# Fitting a nanobody to CutA

How does a binder grip a surface that mixes charged side chains, exposed backbone and aromatic rings? Each calls for a different partner, and polar groups must give up water to meet one. This is the problem posed here by the divalent-cation tolerance protein CutA. All structures and outcomes below are model predictions, not experimental results.

Target sequence: MSDSNHDFCVVLTTTNDDENKHAIIKALLSKQLAACIQEIPMTSHYVWQEEVCHDSETLLVIKSKKSLYTLVEESIRELHNYEVPQIVQLDIAAGFQPYLSWIAANTLETQKH

Starting nanobody: QVQLVESGGGLAKPGGSLRLSCVATGTIRKIYIMGWYRQAPGKDRELVAEIPRGGSTKYADSVKGRFTISRDDAKNAVYLQMSDLKSEDTAVYYCNIRLALLFPGDRSKNNYWGQGTRVTVSS

The two are predicted to dock like this:
């Protein structure tokens, strides 16, 4: 199977709740919407009521295909403990081809019309 | 605005069963955590069970194996099936919800309590 570099993506989302993190990871992997999910502890900084605030969060780095993004987003949104979570897609411009092929092999096949 | 209506309390004998229900109204926000707490006379309110959206249920040690929490997100409802009731389960049971945060730094009110429903277990 020939997979182009432009078929693959990383989806980013963050949560401040370990139970929510585990629920999202389990759902995406069990539905084969992601091949791999890395988690990274982080601190988010933002402004609330004119003051700079910060919170501890976990960043999920979700390895998937662009054709699955809408399903990935829907699954995260349904489970997320925020109403307006960060859910963004980053295109993989280039990658190690055996790794990209591994992502395709471990995610749902895209329906064709 | 947000209202929690509990039902299903009452009198039971030891070894009996009761099912508590709670329905939340007045919000379009997603409910992240639903739960039950109880308060016996002269004691502090304590967690009985809670169930996060898509997550693992949590139970107080004193009710594990006897009580089961469940939720119905289409109805914004949470249930507590109580079995093998004991006199120590006598308390007022309160429904609790925590709404999803609007965004990562949301500090708005998201925690709401019901008025309580009495459960009495006596021979």
């Amino acid at each position: 199977m020939s997979d182009s570099n432009h078929d693959f993506c990383v989806v980013l989302t963050t949560t401040n709740d370990d139970e929510n993190k585990h629920a999202i990871i389990k759902a995406l992997l069990s539905k084969q919407l992601a091949a791999c999910i890395q988690e990274i502890p982080m601190t988010s900084h933002y402004v609330w009521q004119e003051e700079v605030c910060h919170d501890s969060e976990t960043l999920l780095v979700i390895k998937s295909k662009k054709s699955l993004y809408t399903l990935v987003e829907e699954s995260i949104r349904e489970l997320h403990n925020y109403e307006v979570p960060q859910i963004v897609q980053l295109d993989i411009a280039a990658g190690f081809q055996p790794y990209l092929s591994w992502i395709a092999a471990n995610t749902l096949e895209t329906q064709k019309h | 605005q947000v209202q929690l209506v509990e039902s299903g309390g009452g009198l039971a004998k030891p070894g009996g069963s009761l099912r508590l229900s709670c329905v939340a109204t007045g919000t379009i926000r997603k409910i992240y955590i639903m739960g039950w707490y109880r308060q016996a006379p002269g004691k502090d309110r304590e967690l009985v069970a809670e169930i996060p959206r898509g997550g693992s249920t949590k139970y107080a040690d004193s009710v594990k194996g006897r009580f089961t929490i469940s939720r119905d997100d289409a109805k914004n409802a949470v249930y507590l099936q109580m079995s093998d009731l004991k006199s120590e389960d006598t308390a007022v049971y309160y429904c609790n919800i925590r709404l999803a945060l609007l965004f990562p730094g949301d500090r708005s009110k998201n925690n709401y309590w019901g008025q309580g429903t009495r459960v009495t277990v006596s021979s």

Numbering runs sequentially along each chain, with no antibody scheme. Every substitution is in the binder, and each mutant is compared with the parent, the best design so far.

## 1. Ser56 in CDR2

Q: Ser56 grazes target Glu19. Is this binder improved by p.Ser56Ile?

A: It appears not; predicted binding is about the same. Isoleucine finds no lasting partner. Binder Lys58 gains a salt bridge to target Glu19, while binder Tyr32 stops packing against target Asp17.

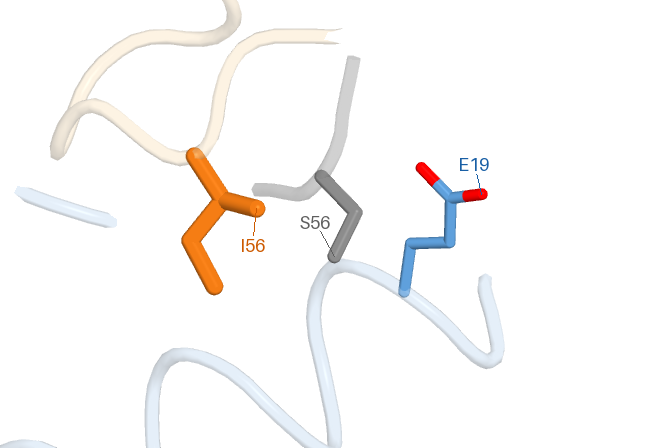
The p.Ser56Ile site with target Glu19, showing the old side chain in gray, the new in orange and target residues in blue. Dashes in these pictures mark polar contacts in a single prediction; a bond that most other predictions lack is treated as absent in the text.

## 2. Leu101 in CDR3

Q: Leu101 rests on target Tyr82 and forms backbone hydrogen bonds with target Asn81 and Glu83. Is p.Leu101Val a gain or a loss for binding?

A: Seemingly neither; the prediction is a wash. Valine keeps all these contacts, so leucine's extra length is probably dispensable.

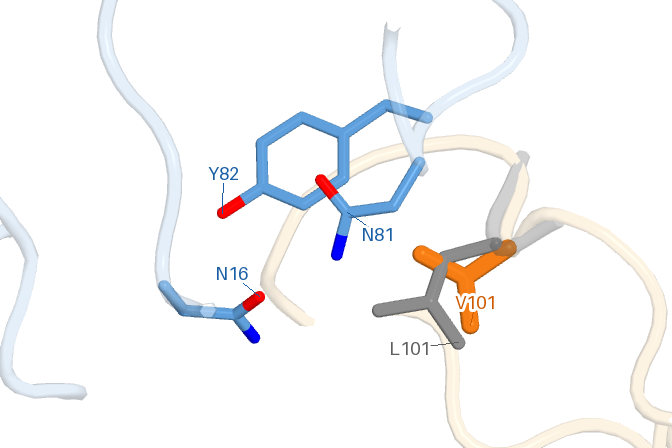
Close-up of p.Leu101Val with target Asn16, Asn81 and Tyr82.

## 3. Tyr32 in CDR1

Q: Tyr32 lies against target Asp17, Asn20 and Asn81, hydrogen-bonding to Asp17 and the Asn20 backbone. Weaker or stronger: the binder with p.Tyr32Ser?

A: Weaker, as modelled. The mutant cannot be placed reliably on the target. Serine keeps a hydroxyl but presumably misses the ring's reach and packing surface.

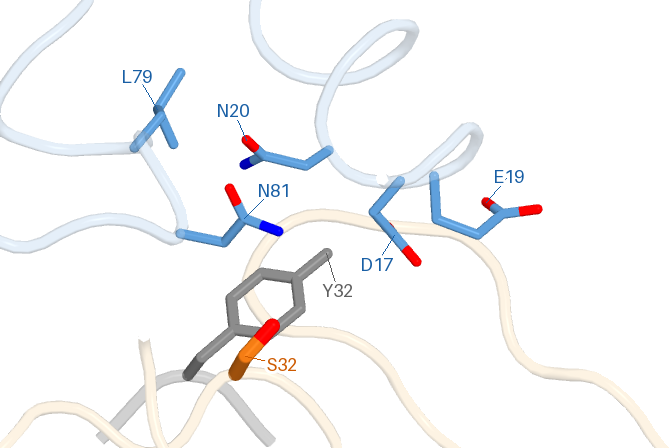
Close-up of p.Tyr32Ser with target Asp17, Glu19, Asn20, Leu79 and Asn81.

## 4. Ser56 in CDR2

Q: How would p.Ser56Glu, replacing the serine that brushes target Glu19, change engagement?

A: It leaves predicted engagement about unchanged. Glutamate forms a salt bridge with target Lys26, but binder Glu50 comes near the like-charged target Glu19, and binder Tyr32 loses its packing on target Asp17. These effects may cancel.

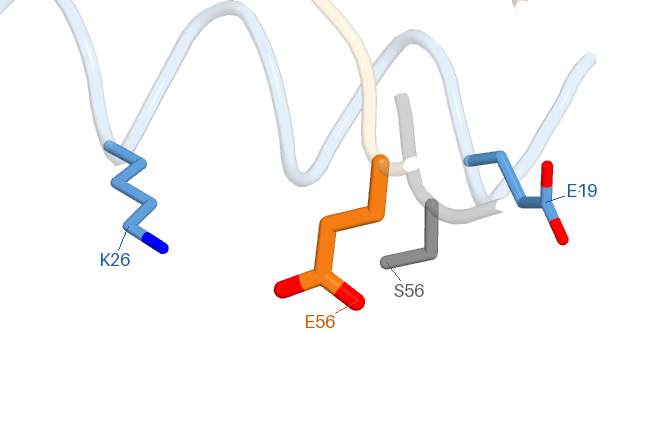
Close-up of p.Ser56Glu with target Glu19 and Lys26.

## 5. Phe103 in CDR3

Q: Phe103 leans on target Trp48. Should I expect p.Phe103Ile to leave binding intact, or change it?

A: Expect it to stay intact. Isoleucine settles against target Val84 instead, and binder Leu102 adds a backbone hydrogen bond with target Glu83. One nonpolar contact seems to replace another.

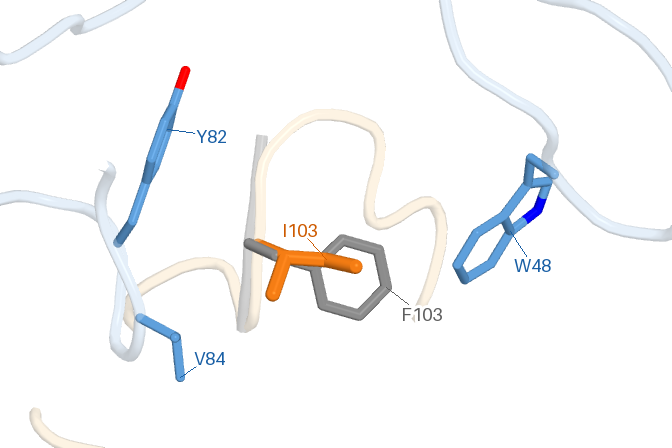
Close-up of p.Phe103Ile with target Trp48, Tyr82 and Val84.

## 6. Arg107 in CDR3

Q: Arg107 hydrogen-bonds to target Tyr46, lies on target Trp48 and forms a salt bridge with target Asp55. Is binding increased, decreased or unchanged by p.Arg107Met?

A: Essentially unchanged in the prediction. Methionine holds none of these contacts, and binder Tyr32 stops packing on target Asp17. The contacts do not explain why this costs so little.

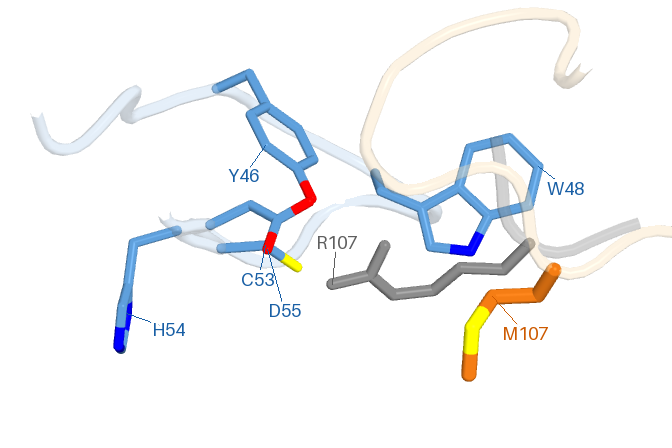
Close-up of p.Arg107Met with target Tyr46, Trp48, Cys53, His54 and Asp55.

## 7. Gly54 in CDR2

Q: Gly54 just reaches target Leu79. Is this binder improved by p.Gly54Asp?

A: It appears not; predicted binding worsens. No dependable binding arrangement emerges. The loop may need glycine's small size or its freedom to adopt unusual backbone angles.

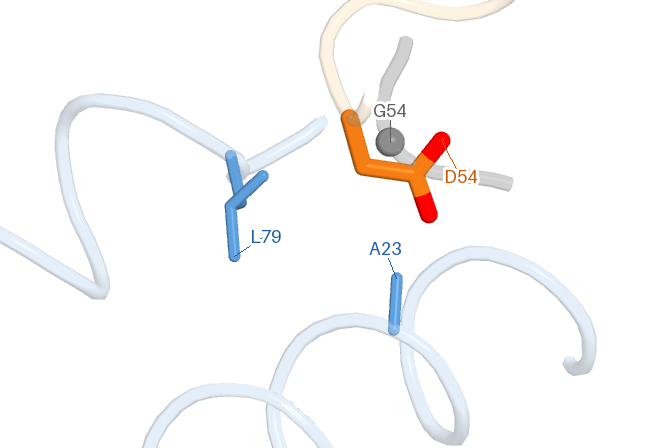
Close-up of p.Gly54Asp with target Ala23 and Leu79.

## 8. Ser56 in CDR2

Q: Ser56 makes only glancing contact with target Glu19. Would you call p.Ser56Lys a gain or a loss?

A: Seemingly a gain in predicted binding, and this mutant becomes the parent. Yet lysine sits near target Lys26, another positive charge, and binder Tyr32 loses its packing on target Asp17. These contacts leave the gain unexplained.

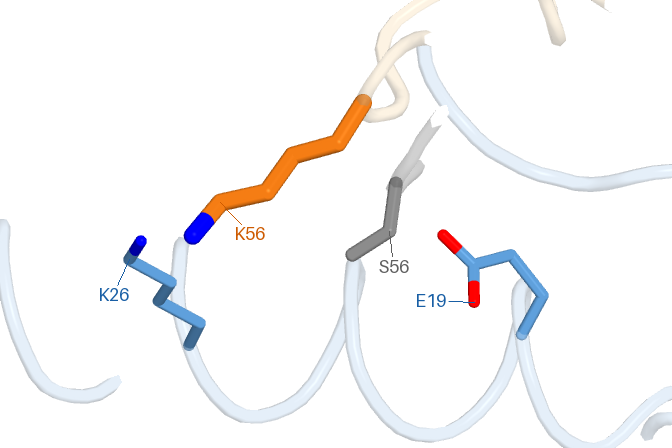
Close-up of p.Ser56Lys with target Glu19 and Lys26.

## 9. Leu101 in CDR3

Q: Leu101 packs against target Tyr82 and pairs its backbone with target Asn81 and Glu83. Weaker or stronger: the binder with p.Leu101Gln?

A: Stronger, by prediction, so Gln101 joins Lys56 in the parent. Glutamine keeps those contacts and hydrogen-bonds to target Asn16, which neither leucine nor valine can do with its side chain. That bond plausibly helps, though the surroundings also shift.

Target Asp17 regains packing from binder Tyr32 and forms a salt bridge with binder Arg98. Binder Asp106 replaces Phe103 against target Trp48, and binder Lys30 and Ala100 stop packing on target Glu83.

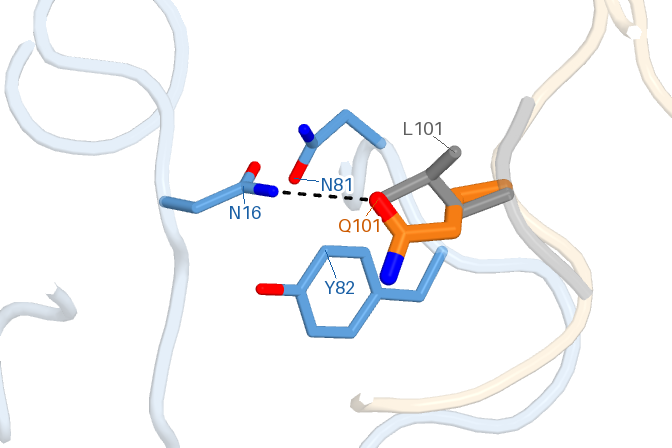
Close-up of p.Leu101Gln with target Asn16, Asn81 and Tyr82.

## 10. Gly54 in CDR2

Q: Gly54 now skims target Ala23 and Leu79. How would p.Gly54Leu change engagement?

A: It greatly weakens predicted engagement. Leucine packs on target Leu79, and binder Arg53 bonds to that residue's backbone. However, binder Tyr32 and Ala100 lose packing on target Asn20 and Tyr82 respectively, and the salt bridge from binder Arg98 breaks. Added bulk probably displaces the neighboring loops.

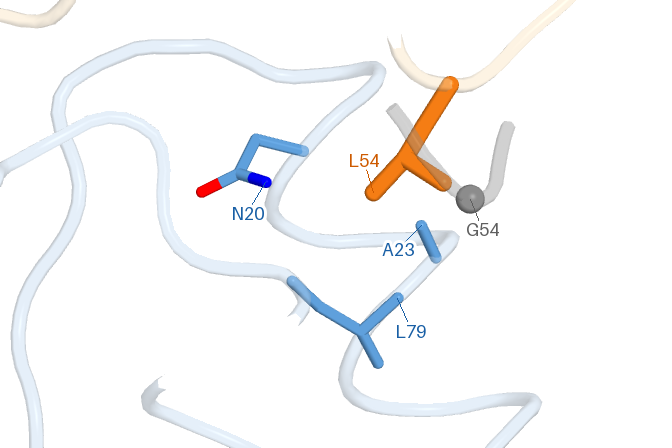
Close-up of p.Gly54Leu with target Asn20, Ala23 and Leu79.

## 11. Arg98 in CDR3

Q: Arg98 forms a salt bridge with target Asp17. Should I expect p.Arg98Lys to preserve binding, or change it?

A: Expect it to be preserved. The shorter lysine makes no persistent contact, while binder Ala100 regains packing on target Glu83. The bridge seems dispensable.

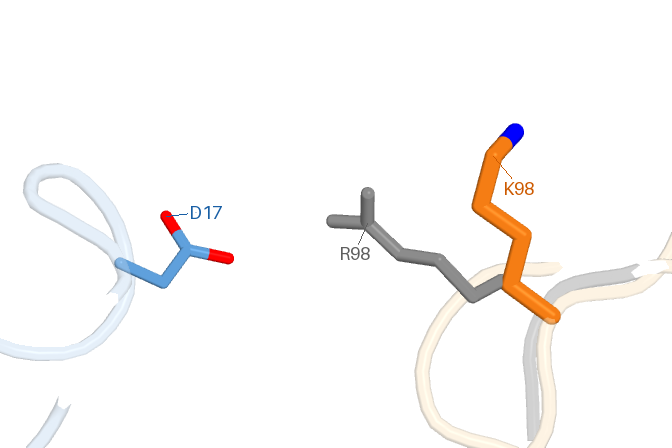
Close-up of p.Arg98Lys with target Asp17.

## 12. Tyr32 in CDR1

Q: Tyr32 hydrogen-bonds to target Asp17 and Asn20 and packs against both and Asn81. Classify binding with p.Tyr32Arg as increased, decreased or unchanged.

A: Sharply decreased in the prediction. Arginine retains only the packing on target Asn81, and binder Arg98 loses its bridge to target Asp17. As with serine, the likely problem is the missing ring and its well-placed hydroxyl, for which a positive charge does not compensate.

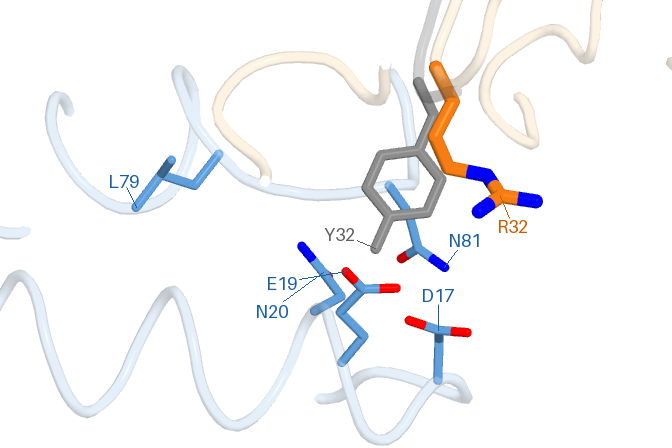
Close-up of p.Tyr32Arg with target Asp17, Glu19, Asn20, Leu79 and Asn81.

## 13. Gly54 in CDR2

Q: Gly54 lightly touches target Ala23 and Leu79. Is the parent, now carrying Lys56 and Gln101, improved by p.Gly54Asp?

A: It appears not; modelled binding worsens again. Aspartate presses on target Leu79, while binder Tyr32 loses its packing on target Asp17 and its bond to the target Asn20 backbone. Acidic and nonpolar replacements both do harm, suggesting a constraint of space or backbone shape.

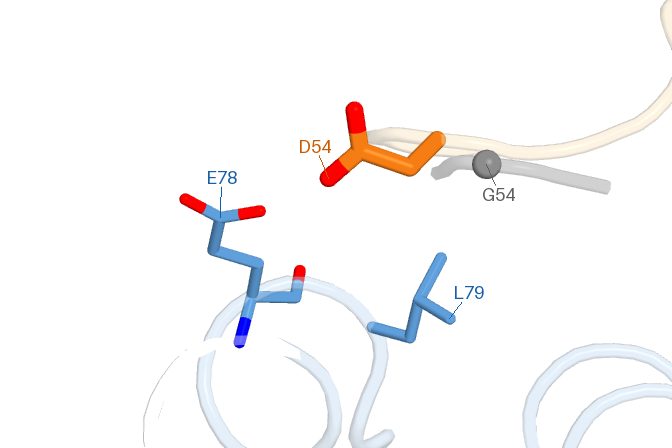
Close-up of p.Gly54Asp with target Glu78 and Leu79.

## 14. Ala100 in CDR3

Q: Ala100 rests against target Tyr82. In your view, is p.Ala100Asn a gain or a loss?

A: Seemingly a gain, as computed, and Asn100 is carried forward. Asparagine packs along target Asn81, Tyr82 and Glu83, hydrogen-bonding to Glu83 and the target His80 backbone. Its amide probably suits this polar loop better than a methyl group does.

Binder Arg53 also bonds to that His80 backbone, while binder Lys30 releases it and lies near the like-charged target Arg77. Binder Arg29 gains packing on target Glu83.

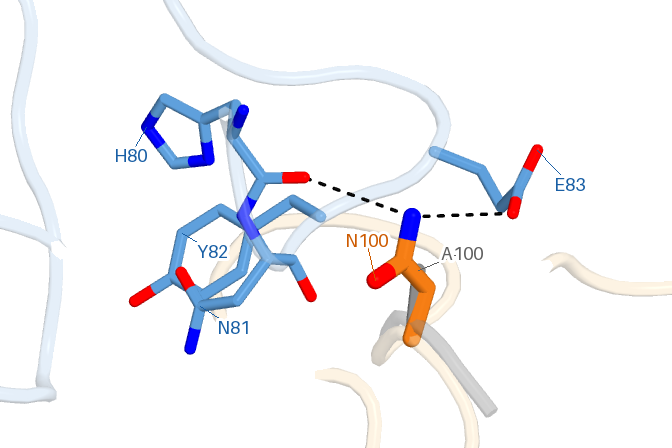
Close-up of p.Ala100Asn with target His80, Asn81, Tyr82 and Glu83.

## 15. Lys109 in CDR3

Q: Lys109 has no regular partner on the target. Weaker or stronger: the binder with p.Lys109Pro?

A: Neither, the prediction says. Proline also stays clear of the target, and the loop apparently tolerates its stiffness.

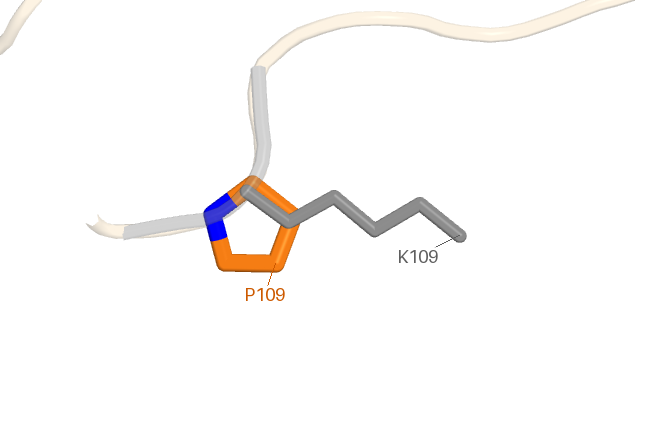
Close-up of p.Lys109Pro, with no target residue near enough to draw.

## 16. Leu102 in CDR3

Q: Leu102 makes backbone hydrogen bonds with target Glu83 and Val84. How would p.Leu102Met change engagement?

A: It leaves computed engagement much the same. Methionine keeps both bonds and adds packing on target Glu83, suggesting that the backbone does most of the work here.

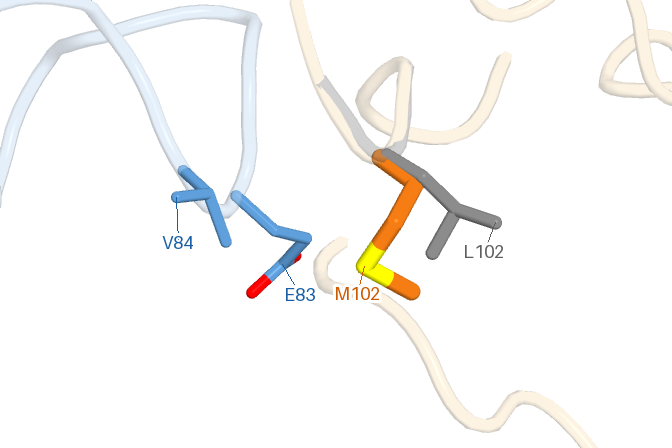
Close-up of p.Leu102Met with target Glu83 and Val84.

## 17. Gly105 in CDR3

Q: Gly105 brushes target Tyr46, Trp48 and Asp55. Should I expect p.Gly105Asn to leave binding intact, or change it?

A: Expect a change for the worse. Asparagine packs on target Tyr46 and Trp48, but binder Asp106 leaves Trp48 and binder Arg107 loses a hydrogen bond to the target His54 backbone. The new side chain may crowd its neighbors out.

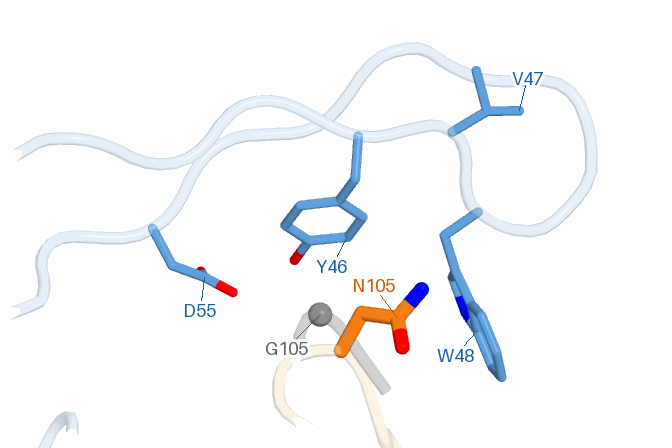
Close-up of p.Gly105Asn with target Tyr46, Val47, Trp48 and Asp55.

## What CutA asks of a binder

The best design is mutant 14, p.Ser56Lys + p.Ala100Asn + p.Leu101Gln. Its interface is modelled with confidence, and its predicted binding is far better than the starting nanobody's.

Final sequence: QVQLVESGGGLAKPGGSLRLSCVATGTIRKIYIMGWYRQAPGKDRELVAEIPRGGKTKYADSVKGRFTISRDDAKNAVYLQMSDLKSEDTAVYYCNIRLNQLFPGDRSKNNYWGQGTRVTVSS

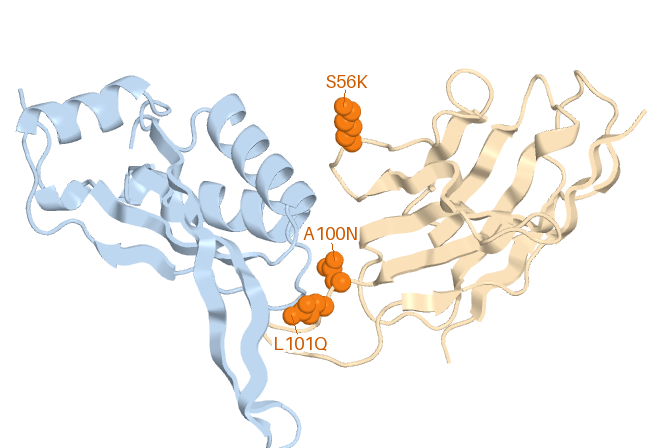
The final complex, with the target pale blue, the binder pale orange and side chains that differ from the start as orange spheres.

The predictions favor a binder that follows the target loop from His80 to Val84, using backbone hydrogen bonds from binder positions 101 and 102. Amide side chains suit this area: asparagine at 100 for target His80 and Glu83, and glutamine at 101 for target Asn16. They also favor tyrosine at binder position 32, against target Asp17, Asn20 and Asn81, and lysine at 56, for reasons that remain unclear.

Binder positions 98, 102, 103, 107 and 109 each tolerate the replacement tried, and a salt bridge gained or lost is a poor guide to the outcome. The predictions argue against replacing binder Tyr32 or adding side chains at binder Gly54 and Gly105, where new contacts come at the expense of existing ones.